# Substitutions in a minibinder against a HicA family toxin

The target is a type II toxin-antitoxin system HicA family toxin.

Target sequence: MRTRPATPAEVDSWLTVLQQRGHLHHAQSGPDNTWTVQRERHSRPWTLHHPVLAMDWIEELVREIQQENPETRR

Starting binder sequence: SRRKDFLRAFIKKLKANGGVITSRTMRLFALLNEILAKREGDPWYARLAAKIKKDPGQSSEQFIQILEDFIAQ

In silico complex, binder last:
Amino acid sequence: MRTRPATPAEVDSWLTVLQQRGHLHHAQSGPDNTWTVQRERHSRPWTLHHPVLAMDWIEELVREIQQENPETRR
Amino acid sequence: SRRKDFLRAFIKKLKANGGVITSRTMRLFALLNEILAKREGDPWYARLAAKIKKDPGQSSEQFIQILEDFIAQ
């Protein structure tokens, strides 16, 4: 009936693959459904709170990757 | 291989946590693979994205099985 929120496992899976692909420099799970993420090596770290908000951030990142067209501009 | 390692890592994390997979994740994963197909010039990613879009399964376990079957191909 109600839409289920994203789970911590989903967030962990996403951060793992994005880091492995080089779209993230660093990701680390923390307590109480938090994650610390860093887009580039020298970027400011972000703390993501709750799986739903973490998925929002991840979706924005994927959409940013989509907008970077290697055929026109890197 | 980088493409299969990527998918293995995703599956491993999902299974390790007994995860419930939302439709949001299924759709977003398909989108990421469409992006990777273009960026890397590798139709393998496009085939995976198409498979997910056609039939993501009825459950988290079915979705994982679809991904595992794709790796085995």
């Amino acid at each position: 009936m109600r839409t289920r929120p994203a789970t911590p496992a989903e967030v962990d899976s996403w951060l793992t693959v994005l880091q492995q692909r080089g779209h993230l420099h660093h990701a680390q799970s923390g307590p109480d459904n938090t994650w610390t993420v860093q887009r580039e090596r020298h970027s400011r770290p972000w703390t993501l709170h709750h799986p739903v908000l973490a998925m929002d951030w991840i979706e924005e990142l994927v959409r940013e990757i989509q907008q970077e067209n290697p055929e026109t501009r890197r | 291989s980088r493409r299969k390692d990527f998918l293995r890592a995703f599956i491993k994390k999902l299974k390790a946590n007994g995860g419930v997979i939302t439709s949001r994740t299924m759709r977003l994963f398909a989108l990421l693979n469409e992006i990777l197909a273009k960026r890397e010039g590798d139709p393998w990613y496009a085939r995976l994205a198409a498979k997910i879009k056609k039939d993501p399964g009825q459950s988290s376990e079915q979705f994982i099985q679809i991904l595992e079957d794709f790796i085995a191909q």

All structures and outcomes described here are computed from models of the binding interface, not measured.

## 1. p.Leu14Arg and p.Ile21Arg

Binder Leu14, in helix 1, rests against target Ser13 and shares a backbone hydrogen bond with it, while Ile21, in the following loop, grazes target Glu10. With arginine at both positions, computed binding goes down sharply, and the starting sequence remains the working design. The variant cannot be placed reliably on the target. Long, charged side chains may disrupt hydrophobic packing here, though neither substitution is tested alone.

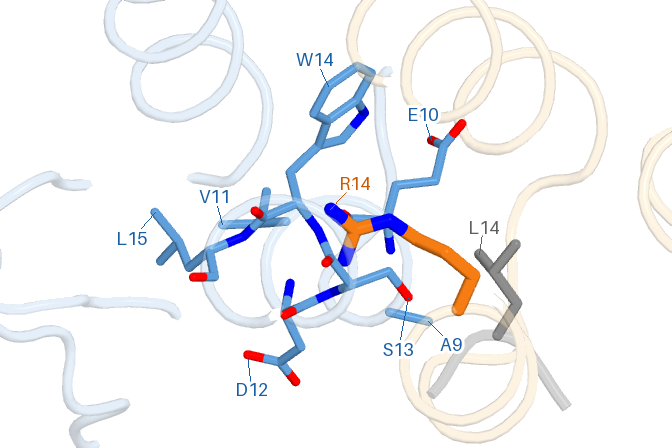
Binder p.Leu14Arg, overlaid on the earlier pose near target Ser13 and Trp14, with the old side chain gray, the new one orange and target residues blue. Only one of the repeated predictions is pictured each time, with dashes for its possible hydrogen bonds; a bond that most other predictions lack is treated as absent in the text.

## 2. p.Ile21Lys

Lysine replaces binder Ile21, the loop residue in marginal contact with target Glu10. The substitution is predicted to destabilize the complex severely, leaving no dependable binding pose. So slight a contact hardly explains the loss; a branched, nonpolar side chain may instead be needed to shape the loop.

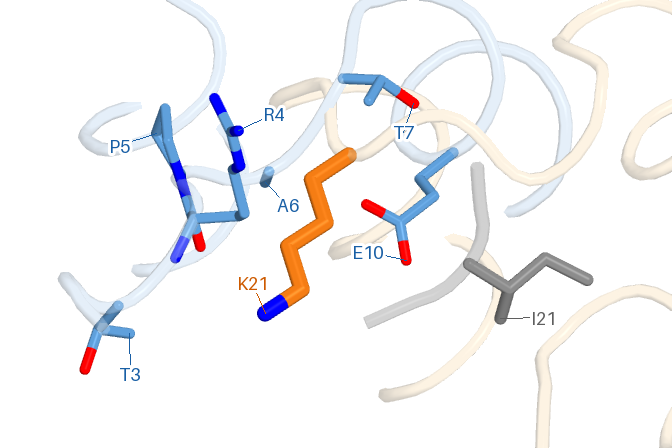
Binder p.Ile21Lys, overlaid on the earlier pose near target Arg4, Thr7 and Glu10.

## 3. p.Ile21Val, p.Glu40Trp and p.Tyr45Trp

Binder Ile21 is shortened beside target Glu10. Tryptophan replaces both Glu40 in helix 2, which forms a salt bridge with target Arg21, and Tyr45 in helix 3, which hydrogen-bonds to the same arginine. The variant comes out far behind in the prediction, with its position uncertain. Exchanging both polar partners of the arginine for bulky rings is a plausible cause, but the three effects cannot be separated.

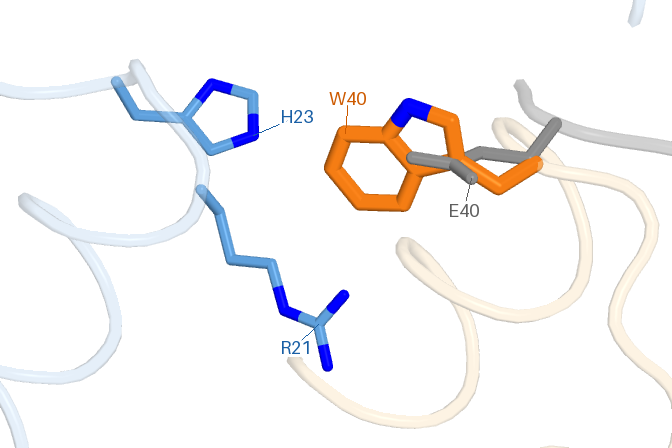
Binder p.Glu40Trp with target Arg21 and His23.

## 4. p.Thr22Met and p.Tyr45Glu

In the binder loop, Thr22 holds target Glu10 through backbone and side-chain hydrogen bonds, while binder Tyr45 bonds to target Arg21. Computed binding goes down steeply when both are replaced, and no reliable pose emerges. Methionine lacks the hydroxyl that suits a carboxylate, which may contribute alongside the new charge in helix 3.

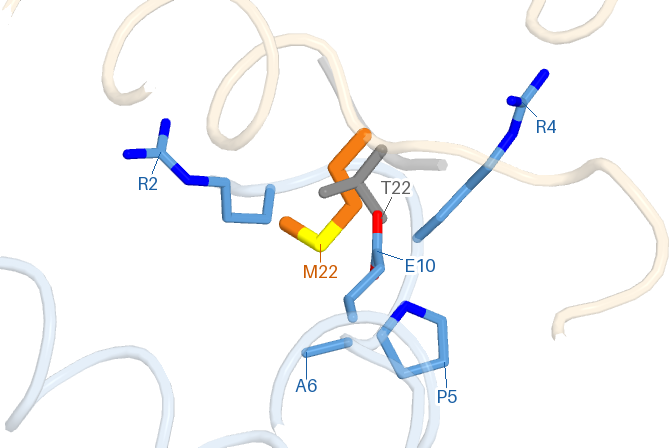
Binder p.Thr22Met with target Arg4 and Glu10.

## 5. p.Phe10Glu and p.Leu31Tyr

Binder Phe10, in helix 1, covers target Ser13 and Val17, and binder Leu31, in helix 2, meets target Val62. The pair of substitutions is predicted to destabilize the complex greatly. The model is too uncertain to assign contacts, but a carboxylate against valine is probably costly, and tyrosine may crowd helix 2.

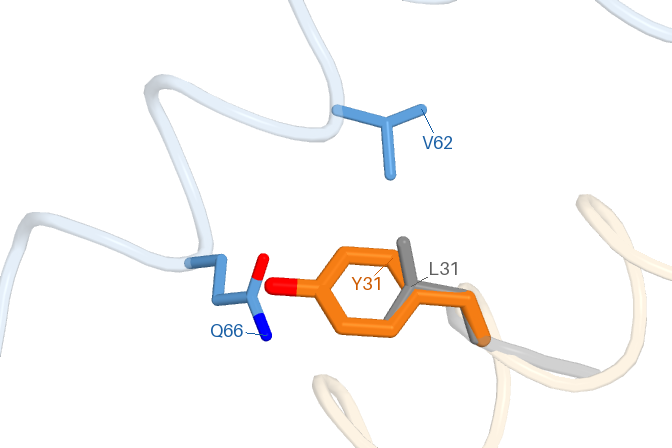
Binder p.Leu31Tyr, overlaid on the earlier pose near target Val62 and Gln66.

## 6. p.Phe29Leu and p.Tyr45Gly

This trial shrinks binder Phe29, which lies against target Trp14 from helix 2, and removes the Tyr45 side chain that bonds to target Arg21. Computed binding is essentially unchanged, and the working design is retained. Leu29 still reaches the tryptophan, now joined by binder Phe10, while Gly45 makes no lasting contact. The tyrosine's hydrogen bond seems dispensable, at least in this pairing.

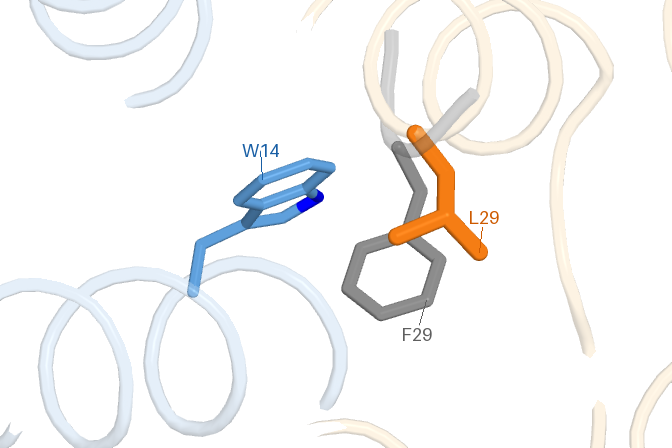
Binder p.Phe29Leu with target Trp14.

## 7. p.Ala9Thr and p.Leu32Ile

Binder Ala9, in helix 1, only brushes target Thr16, Val17 and Gln20; binder Leu32, in helix 2, contacts target Trp14. The variant comes out ahead in the prediction and becomes the working design. Thr9 sits against target Val17 and Gln20, hydrogen-bonding to the latter, and Ile32 spans target Trp14 and Val62. Threonine's methyl and hydroxyl groups plausibly suit this mixed surface, although either substitution could supply the gain.

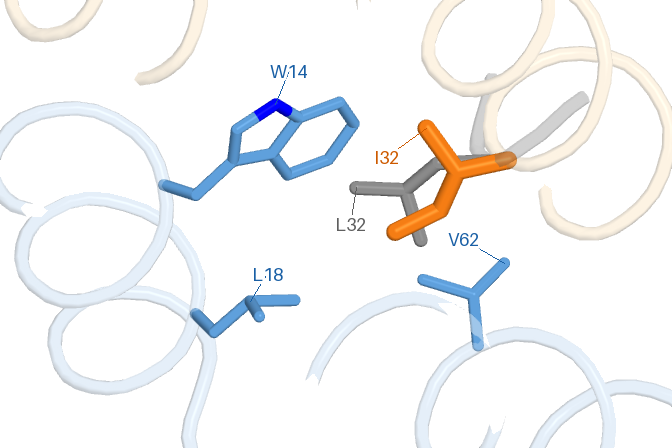
Binder p.Leu32Ile with target Trp14, Leu18 and Val62.

## 8. p.Lys13Glu and p.Thr22Ser

Binder Lys13, in helix 1, lies across target Asp12, Ser13 and Thr16, while binder Thr22 touches target Arg4 and bonds to Glu10. After both substitutions, computed binding goes down heavily and the pose is unresolved. Glutamate may be repelled by target Asp12, and serine, which keeps the hydroxyl but lacks the methyl, may loosen the loop.

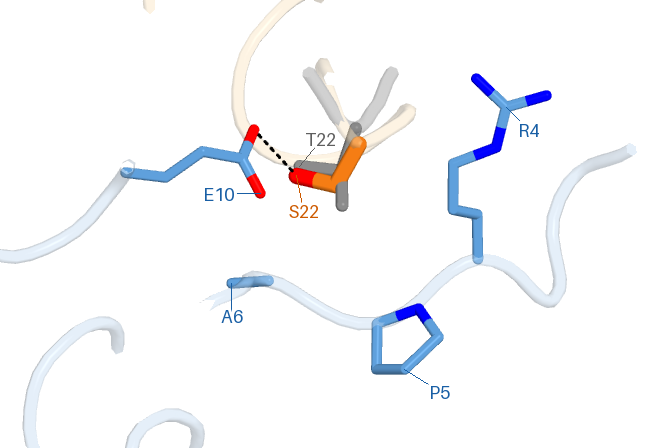
Binder p.Thr22Ser with target Arg4 and Glu10.

## 9. p.Lys13Pro

Proline now replaces binder Lys13 over target Asp12, Ser13 and Thr16. It is predicted to stabilize the complex and is carried forward. Pro13 keeps the first two contacts, binder Thr9 takes up target Thr16, and binder Phe10 gains a backbone hydrogen bond with target Ser13. Proline usually disturbs helices, but here a local adjustment may seat helix 1 more favorably.

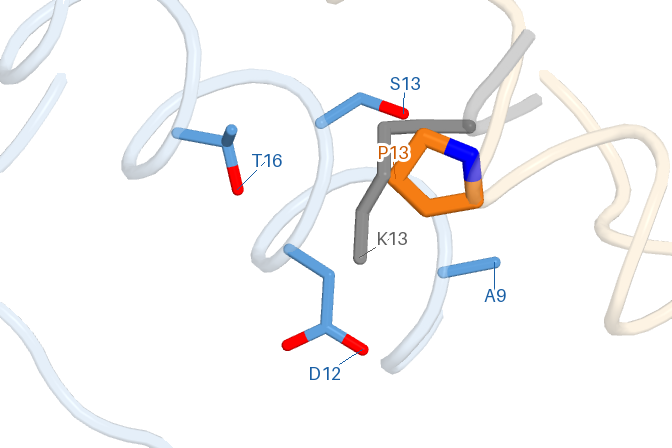
Binder p.Lys13Pro with target Asp12, Ser13 and Thr16.

## 10. p.Asn17Ala and p.Ile21Val

Binder Asn17, in helix 1, and Ile21, in the loop, scarcely reach target Ala9 and Glu10, respectively. Computed binding goes up with the two smaller residues, and both enter the working design. Their own contacts stay marginal, while binder Val20 trades a backbone hydrogen bond with target Thr7 for packing. These contacts do not clearly explain the gain, but it suggests that valine was not the main liability in trial 3.

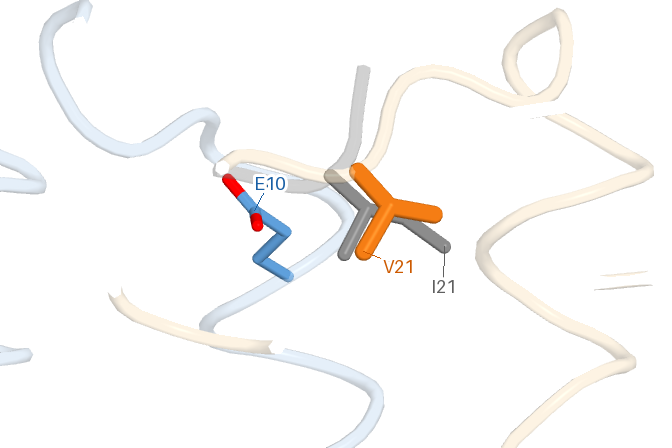
Binder p.Ile21Val with target Glu10.

## 11. p.Thr25Tyr

Binder Thr25, early in helix 2, hydrogen-bonds to target Glu10 and Trp14 and nestles against the latter. The tyrosine variant comes out far behind in the prediction. Its ring touches both residues and its hydroxyl bonds to target Ser13, but the original hydrogen bonds vanish, and binder Phe6, Leu14 and Ile32 each lose packing. The larger side chain probably wedges the surfaces apart.

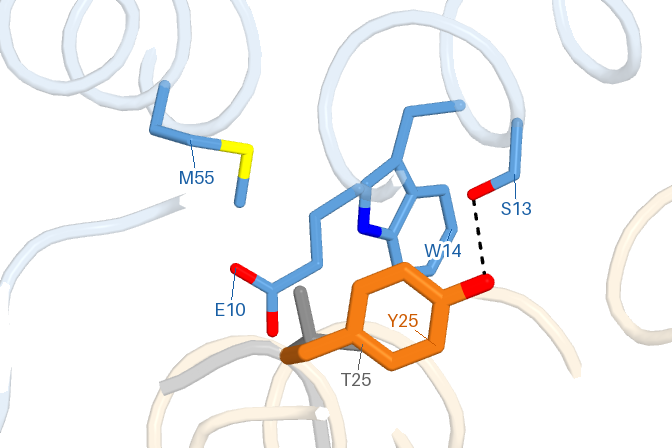
Binder p.Thr25Tyr with target Glu10, Ser13 and Trp14.

## 12. p.Arg24Thr and p.Phe29Met

In helix 2, binder Arg24 lies along target Met55 and forms salt bridges with Asp56 and Glu59, while binder Phe29 meets target Trp14. Replacing both is predicted to destabilize the complex strongly, with no trustworthy pose. Threonine cannot compensate the acidic patch, a likely cause given that position 29 earlier accepted leucine, though methionine may also contribute.

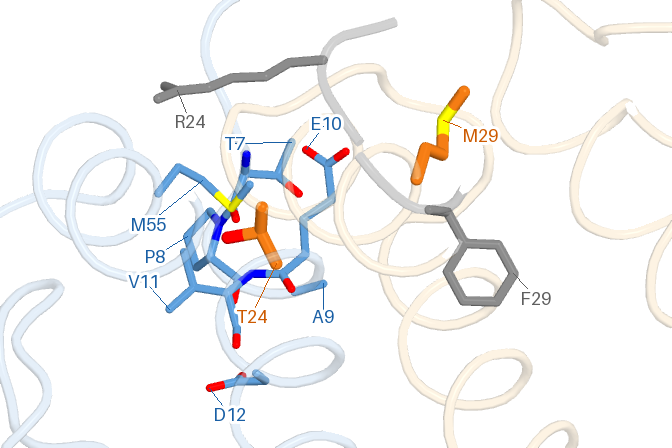
Binder p.Arg24Thr and p.Phe29Met, overlaid on the earlier pose with target Glu10 and Met55.

## 13. p.Arg39Asn

Late in helix 2, binder Arg39 leans on target Ile65 and pairs with the charge of target Glu68. With this single substitution, computed binding goes down sharply, and the binder's placement becomes uncertain. Short, neutral asparagine presumably provides neither the reach nor the salt bridge.

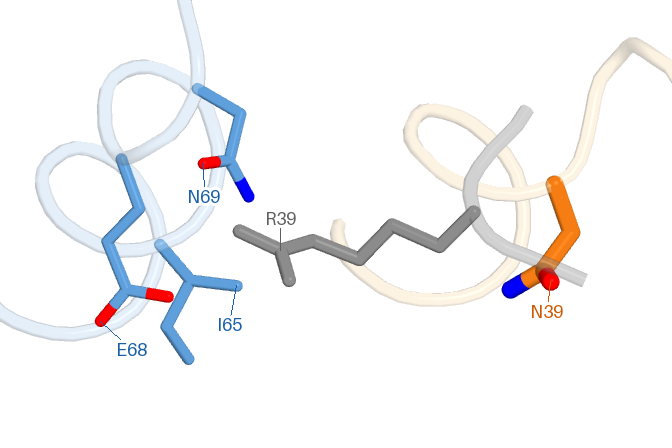
Binder p.Arg39Asn, overlaid on the earlier pose near target Ile65 and Glu68.

## 14. p.Phe10Met, p.Leu28Ile and p.Tyr45Gln

Binder Phe10 contacts target Ser13 and Trp14; binder Leu28, in helix 2, sits among target Trp14, Glu59 and Val62; and binder Tyr45 bonds to target Arg21. In the prediction, the triple variant comes out far behind. Met10 and Ile28 keep those partners, and Met10 adds target Val17, but Gln45 disengages. Binder Thr9 and Leu14 lose packing and Arg39 loses its salt bridge, suggesting a wider shift that cannot be assigned to one substitution.

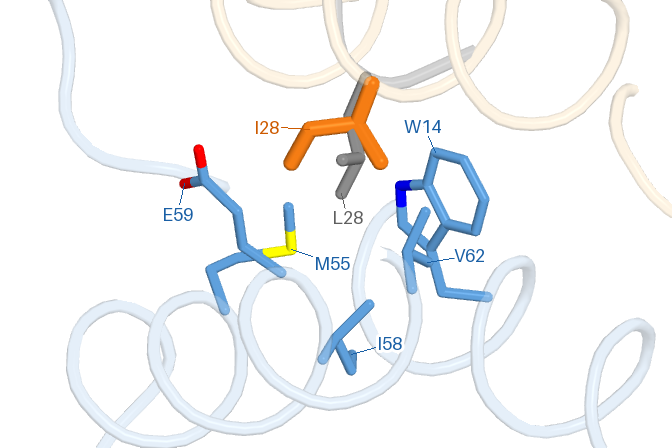
Binder p.Leu28Ile with target Trp14, Glu59 and Val62.

## 15. p.Asp5Pro, p.Ile11Leu and p.Ile32Leu

In binder helix 1, Asp5 skims target Gln20 and Ile11 has no persistent target contact. Binder Ile32, against target Trp14 and Val62, reverts to leucine. Together the substitutions are predicted to stabilize the complex, and all are kept. Pro5 and Leu11 add no contacts and Leu32 retains only the tryptophan, so the contacts leave the gain unexplained. An effect within the binder's own fold is possible.

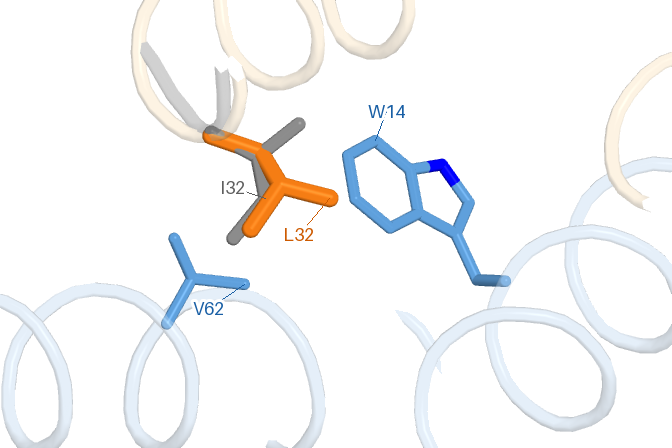
Binder p.Ile32Leu with target Trp14 and Val62.

## 16. p.Phe10Met and p.Pro13Thr

Binder Phe10 covers target Ser13, Trp14 and Val17, with a backbone hydrogen bond to the serine, and binder Pro13 touches target Asp12 and Ser13. Computed binding goes down greatly on replacing them. Met10 keeps the packing but not the hydrogen bond, Thr13 retains only the serine, and binder Leu32 leaves target Trp14. Helix 1 may depend on the rigid ring, the proline or both for its seating.

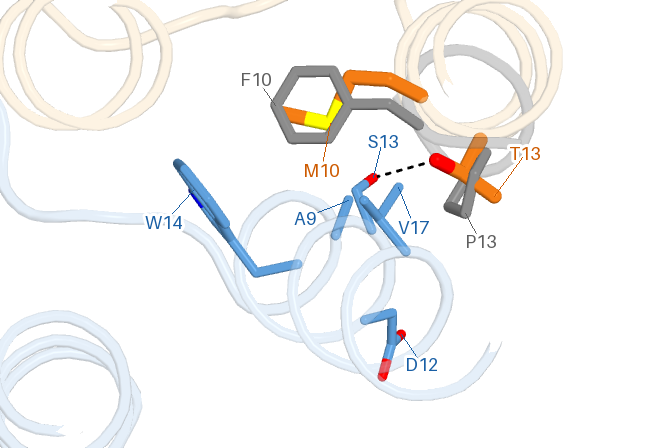
Binder p.Phe10Met and p.Pro13Thr with target Asp12, Ser13, Trp14 and Val17.

## The resulting design and the target's preferences

The best design is that of trial 15, which comes out far ahead of the start in the prediction, with a confidently modelled interface. It carries p.Asp5Pro, p.Ala9Thr, p.Ile11Leu, p.Lys13Pro, p.Asn17Ala and p.Ile21Val.

Final binder sequence: SRRKPFLRTFLKPLKAAGGVVTSRTMRLFALLNEILAKREGDPWYARLAAKIKKDPGQSSEQFIQILEDFIAQ

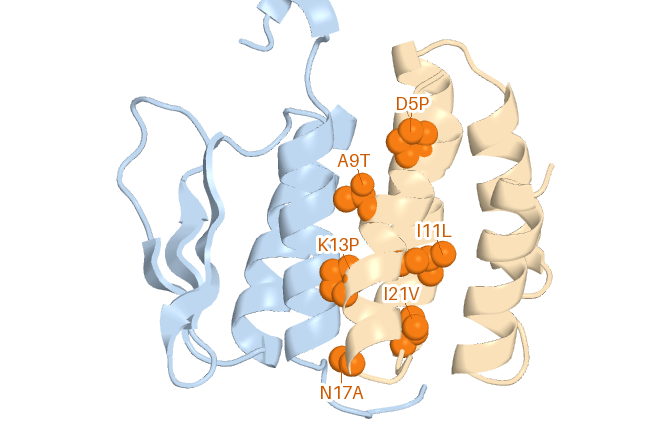
The final complex, with the target pale blue, the binder pale orange and side chains that differ from the start as orange spheres.

The predictions favor a hydrophobic center around target Trp14, Val17 and Val62, supplied by binder Phe6, Phe10, Leu28, Phe29, Leu31, Leu32 and Ile35. Beside it, they favor compact hydroxyl-bearing residues: binder Thr22 and Thr25 at target Glu10, and binder Thr9 at target Gln20. Complementary charges line the edges, with binder Arg24 facing target Asp56 and Glu59, binder Arg39 facing target Glu68, and binder Glu40 facing target Arg21. On the binder, proline is preferred at 13 and a branched nonpolar residue at 21, while 29, 32 and 45 appear to allow some variation.

The clearest things to avoid in the binder, according to these predictions, are positive charge at 21, a bulky ring at 25 and a short neutral residue at 39. Replacing Phe10, Leu14, Thr22, Arg24 or Glu40 is also disfavored, although that evidence comes only from combined substitutions.